# Nanobody variants against the exodeoxyribonuclease 7 small subunit

The starting design was a 123-residue nanobody modelled against the small subunit of exodeoxyribonuclease 7 from Actinomycetes. It lay across the target's helices and N-terminal loop.

Target sequence: MSEEDGKQKPTYEQARTRLEEIVTRLESGGAPLAESMKLWEAGEKLAAYCQQFLDSAKEKIEASKQTES

Starting design: EVQLVESGGGLVKPGGSLRLSCAASGFSLSLNTSAWFRQAPGKEREFVSAIKVTGDTYYADSVKGRFTISRDNAKNSLYLQMNSLRAEDTAVYYCAAEVWDFGDDDIWLNNVWGQGTLVTVSS

All structures were predicted, and the binding outcomes were computed from them rather than measured. Numbering runs sequentially along each chain and follows no antibody scheme.

The binder's CDR1 met target Arg18, Glu35, Lys38 and Leu39, while CDR2 sat on the helical stretch from Arg18 to Arg25. CDR3 ran along the target loop from Lys7 to Pro10 and reached helical residues including Ala42, Leu46 and Tyr49.

Round 1. Binder threonine 54, which lay in CDR2 against target Glu21 and Thr24, was changed to aspartate. Given this change, binding was expected to be unaltered, and the starting design remained the running best. Aspartate kept both contacts, and its negative charge was apparently tolerated beside the glutamate.

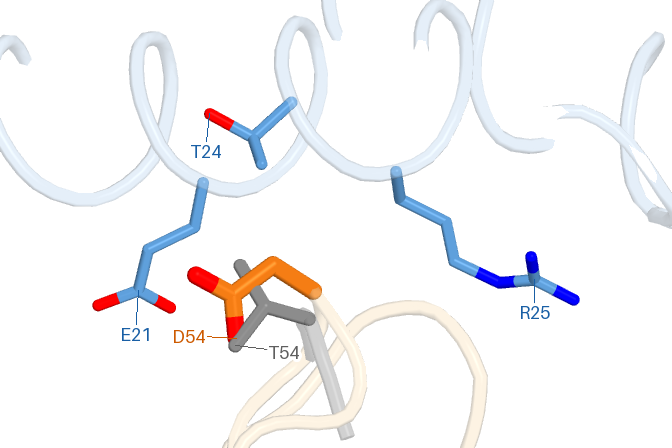
Threonine 54 to aspartate, with the old side chain in gray, the new one in orange, and target Glu21, Thr24 and Arg25 in blue. Throughout, dashed lines are the polar contacts of just the one model drawn; a bond that most other predictions lack is treated as absent in the text.

Round 2. The same threonine 54, beside target Glu21 and Thr24, was changed to serine. With serine, predicted binding came out about equal to the running best, and the change was not kept. The smaller residue touched only Thr24, suggesting that contact with Glu21 from this position mattered little.

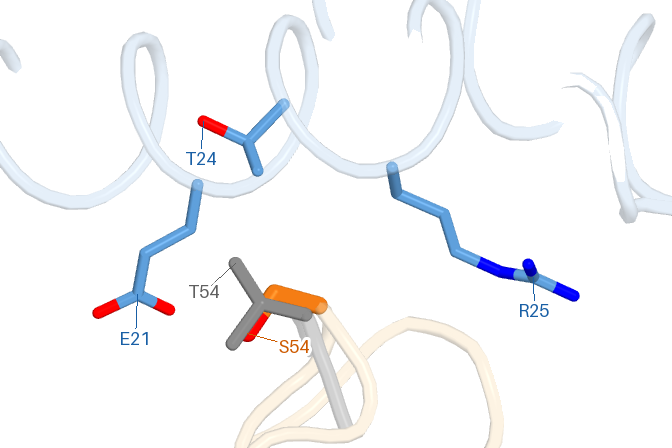
Threonine 54 to serine, with target Glu21, Thr24 and Arg25.

Round 3. In CDR3, asparagine 110, which rested on target Lys7, was changed to proline. With proline in place, predicted binding fell, and asparagine was retained. The variant could not be placed reliably on the target. Proline restricts the backbone and may have distorted the segment in which binder Leu109 hydrogen-bonded to target Gln8.

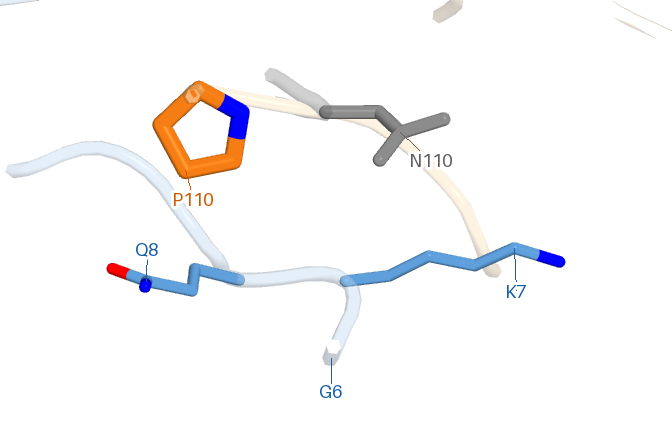
Asparagine 110 to proline, with target Gly6, Lys7 and Gln8.

Round 4. Binder threonine 54, in contact with target Glu21 and Thr24, was changed to histidine. When binding was modelled, the result was parity with the running best, so threonine stayed. Histidine held both contacts and extended to target Arg25, so there seemed to be room for a larger polar residue but little reward for it.

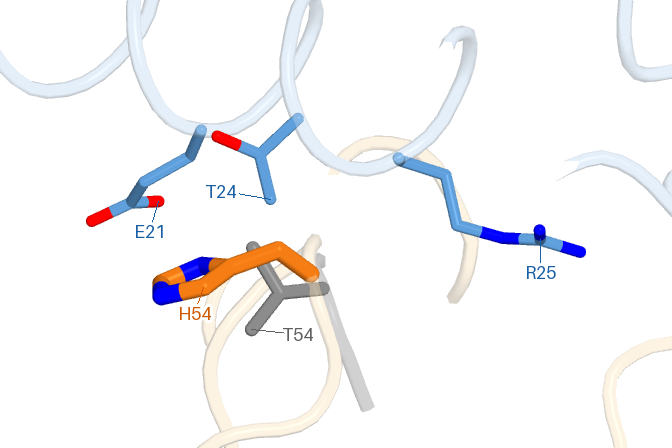
Threonine 54 to histidine, with target Glu21, Thr24 and Arg25.

Round 5. Leucine 31 in CDR1 was changed to isoleucine. It had packed against target Lys38 and Leu39 and made a backbone hydrogen bond to Arg18. In the prediction, the variant seemed to bind more strongly than the running best, and it took that place. Isoleucine preserved those interactions and added target Ala42. Its branching nearer the backbone probably fitted this largely nonpolar patch better.

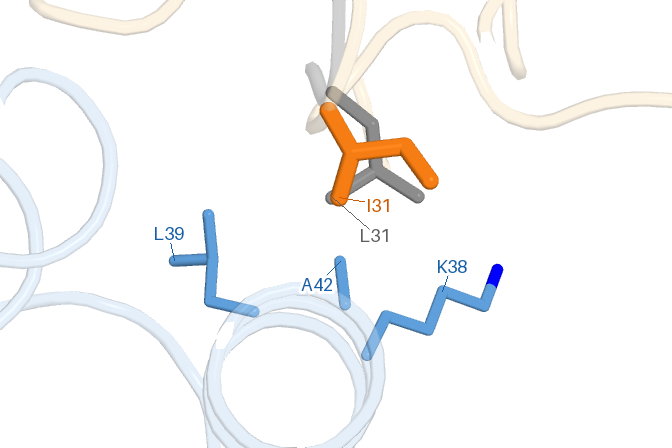
Leucine 31 to isoleucine, with target Lys38, Leu39 and Ala42.

Round 6. Phenylalanine 102 in CDR3, which covered target Ala42, Lys45 and Leu46, was changed to arginine. Given arginine, expected binding was diminished, and the change was dropped. The new side chain only grazed Lys45. The likely cost was lost hydrophobic packing, perhaps compounded by a positive charge next to the lysine.

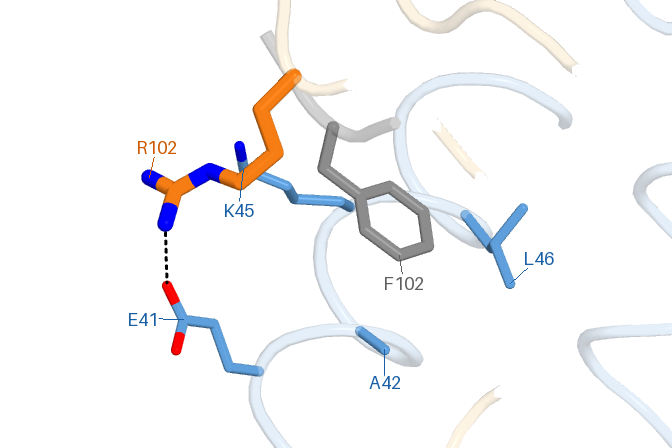
Phenylalanine 102 to arginine, with target Glu41, Ala42, Lys45 and Leu46.

Round 7. Binder asparagine 110, next to target Lys7, was changed to aspartate. With this change, computed binding came out about equal to the running best, which was retained. Aspartate, similar in shape, also lay against Lys7. No salt bridge appeared, which may be why the complementary charge brought no benefit.

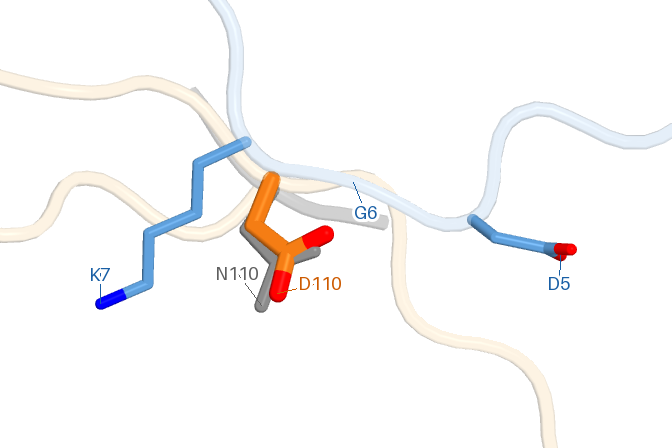
Asparagine 110 to aspartate, with target Asp5, Gly6 and Lys7.

Round 8. Asparagine 32 in CDR1, which only brushed target Arg18, was changed to tyrosine. With tyrosine in place, modelled binding fell, and the variant was set aside. Its position on the target was too uncertain for contacts to be read. The aromatic ring may have been too bulky for this part of the loop.

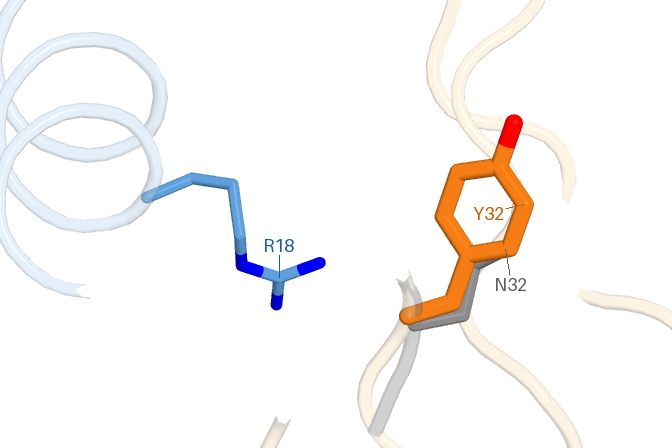
Asparagine 32 to tyrosine, with target Arg18.

Round 9. Valine 53 in CDR2, seated against target Arg18, Ile22 and Arg25, was changed to arginine. The computed result for binding was a loss relative to the running best, and valine stayed. No dependable arrangement of the complex emerged. A long cationic side chain would plausibly fit poorly on an isoleucine flanked by two arginines.

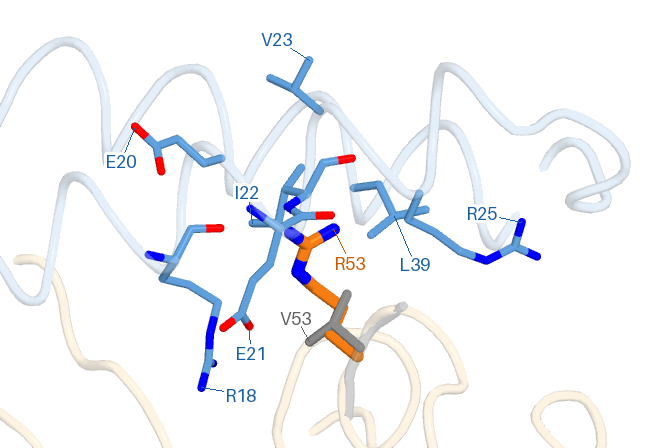
Valine 53 to arginine, overlaid on the earlier design's pose, with target residues including Arg18, Glu21, Ile22 and Arg25.

Round 10. Tryptophan 100 in CDR3, which sat among target Pro10, Gln14, Ala15, Arg18 and Leu46, was changed to phenylalanine. As modelled, the variant seemed to bind far more strongly, and it became the running best. Phenylalanine touched the same residues. Elsewhere, target Arg18 gained a hydrogen bond from binder Asn32 and a backbone hydrogen bond from binder Glu98, and binder Lys52 packed against target Glu21. The smaller ring may have let the surrounding loops settle closer to the helix.

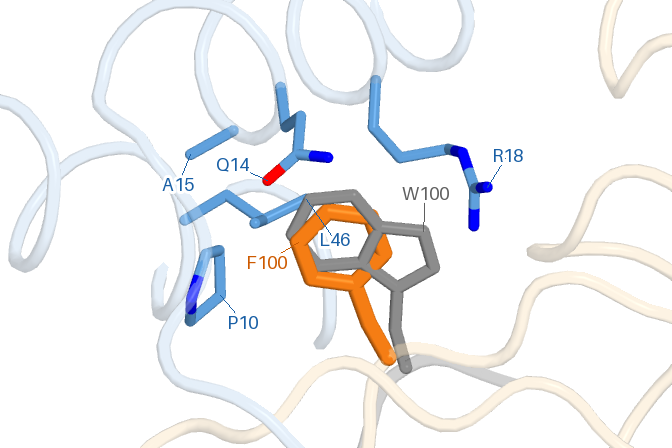
Tryptophan 100 to phenylalanine, with target Pro10, Gln14, Ala15, Arg18 and Leu46.

Round 11. Binder threonine 54, still against target Glu21 and Thr24, was changed to valine. Given valine, binding was expected to be diminished, and the change was not kept. Valine retained both contacts and added target Arg25, as histidine had, so contacts alone did not explain the loss. The tolerated residues here were all polar, which may matter, although they were tried in an earlier design.

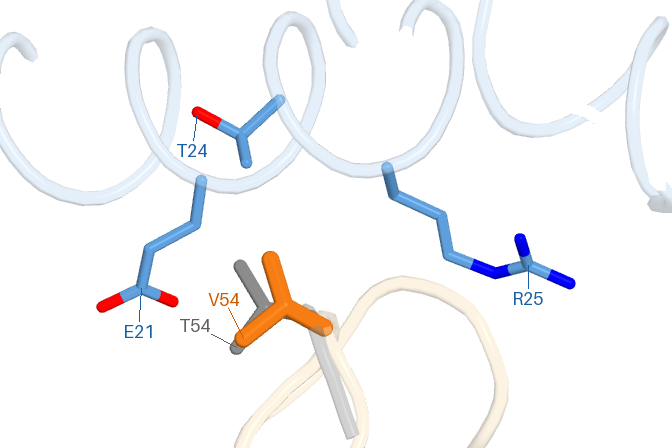
Threonine 54 to valine, with target Glu21, Thr24 and Arg25.

Round 12. Threonine 33 in CDR1, then in marginal contact with target Arg18 and Glu21, was changed to tyrosine. With tyrosine, predicted binding came out weaker than for the running best, and threonine stayed. The ring packed against both residues and its side chain was long enough to reach them, with a hydrogen bond forming to Glu21. These added contacts left the decline unexplained.

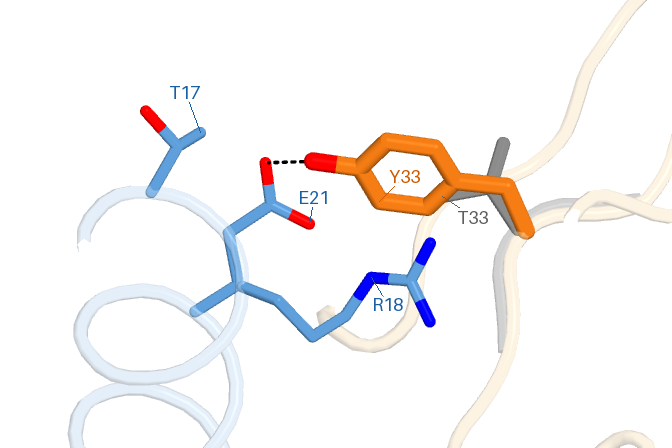
Threonine 33 to tyrosine, with target Thr17, Arg18 and Glu21.

Round 13. Leucine 109 in CDR3 was changed to isoleucine. Its backbone had hydrogen-bonded to that of target Gln8, and it had rested on Pro10 and Gln14. With isoleucine in place, computed binding stayed level, and leucine was kept. Isoleucine preserved these interactions and also packed against Gln8, suggesting that either aliphatic shape served.

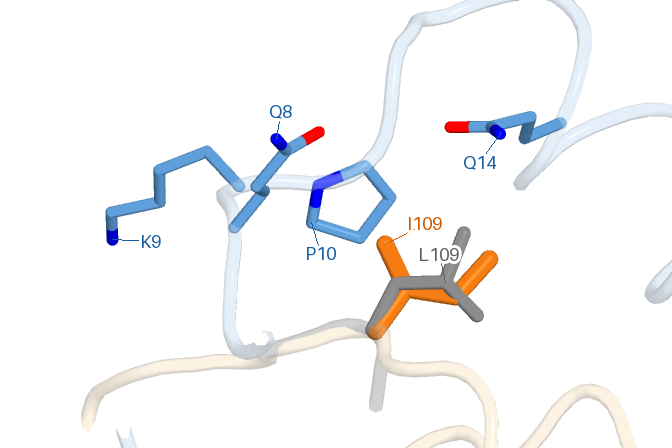
Leucine 109 to isoleucine, with target Gln8, Lys9, Pro10 and Gln14.

Round 14. Binder asparagine 32, by now hydrogen-bonded to target Arg18, was changed to alanine. When binding was modelled, the result was a gain over the running best, and alanine was carried forward. It gave up the hydrogen bond and scarcely reached Arg18, but binder Thr33 and Ala35 gained contact with target Met1. Together with the tyrosine result, this suggested that a small residue here let its neighbours fit better.

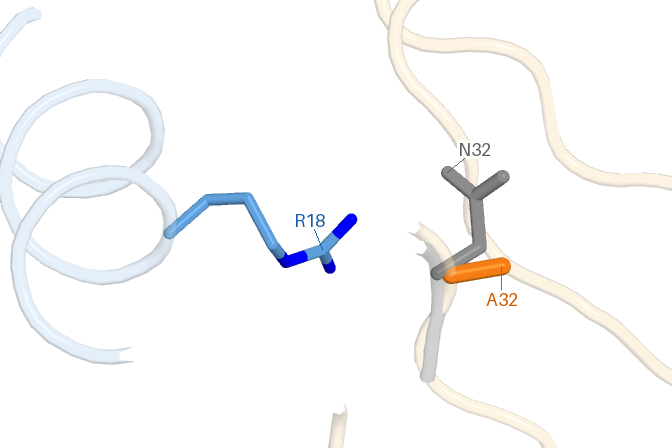
Asparagine 32 to alanine, with target Arg18.

Round 15. Aspartate 106 in CDR3, which formed a salt bridge with target Lys9, was changed to glutamate. In the prediction, the variant seemed to bind about as strongly as the running best and was not adopted. The bridge persisted, while binder Asp101 and Trp113 gained packing against target Lys7 and Ser2, respectively. Either length of acidic side chain apparently sufficed.

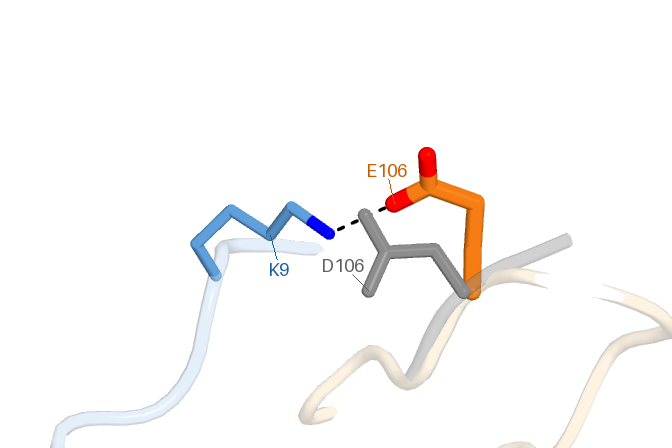
Aspartate 106 to glutamate, with target Lys9.

Round 16. Binder leucine 109, paired with the backbone of target Gln8 and lying on Pro10 and Gln14, was changed to glutamine. Given this change, expected binding was diminished, and leucine stayed. The backbone hydrogen bond survived, but the packing was lost, as were the contacts of binder Thr33 and Ala35 with target Met1. Since isoleucine had been tolerated, the position probably needed a hydrophobic side chain.

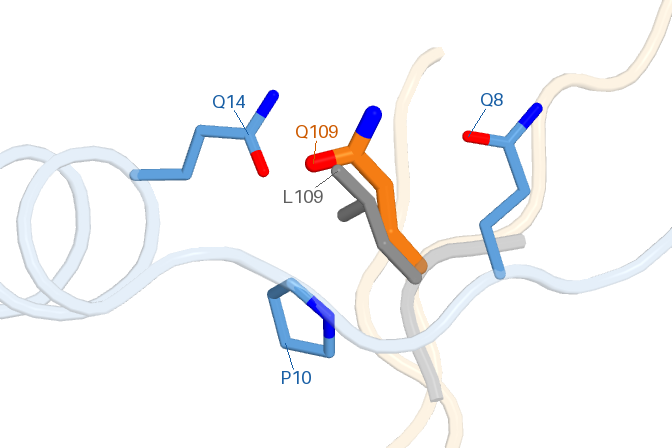
Leucine 109 to glutamine, with target Gln8, Pro10 and Gln14.

Round 17. Lysine 52 in CDR2, which leaned on target Glu21, was changed to leucine. With leucine, predicted binding came out about equal to the running best, which stood. Leucine also touched Glu21, and binder framework Trp113 picked up target Ser2. The lysine's initial salt bridge was already absent, which may explain why its charge was dispensable.

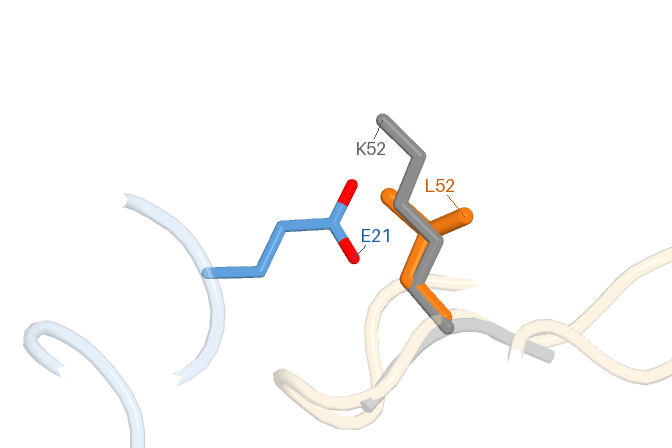
Lysine 52 to leucine, with target Glu21.

The best design overall combined leucine 31 to isoleucine, asparagine 32 to alanine and tryptophan 100 to phenylalanine. It was predicted to bind far better than the start, with a confidently modelled interface.

Final design: EVQLVESGGGLVKPGGSLRLSCAASGFSLSIATSAWFRQAPGKEREFVSAIKVTGDTYYADSVKGRFTISRDNAKNSLYLQMNSLRAEDTAVYYCAAEVFDFGDDDIWLNNVWGQGTLVTVSS

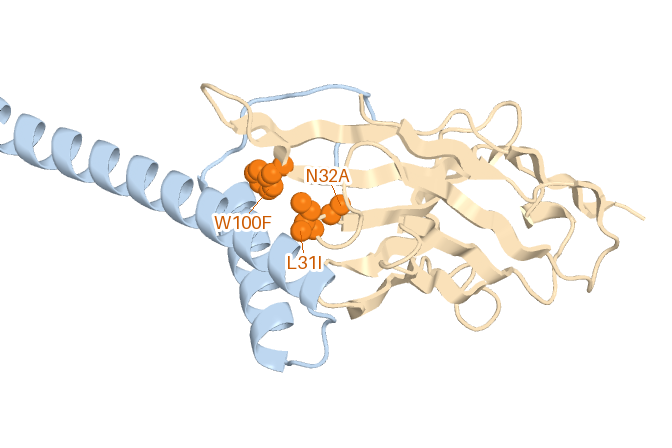
The final complex, with the target in pale blue, the binder in pale orange, and the side chains that differ from the start as orange spheres.

Against this target, the predictions favored well-fitted hydrophobic side chains at the main packing sites. These were binder Phe100, in preference to tryptophan, among target Pro10, Ala15, Arg18 and Leu46, and binder Ile31 on target Leu39 and Ala42. They also favored keeping binder Phe102 and Val53 on the helices, and leucine or isoleucine at 109 over target Pro10.

Around this core, the favored design paired binder Glu98, Asp101 and Asp106 with target Arg18, Lys7 and Lys9, respectively, although only 106 was varied and either acid served there. Among other binder positions, 32 did best when small, 54 accepted several polar residues, 52 took lysine or leucine, and 110 took asparagine or aspartate. The predictions argued against arginine at 53 or 102, tyrosine at 32 or 33, valine at 54, glutamine at 109 and proline at 110.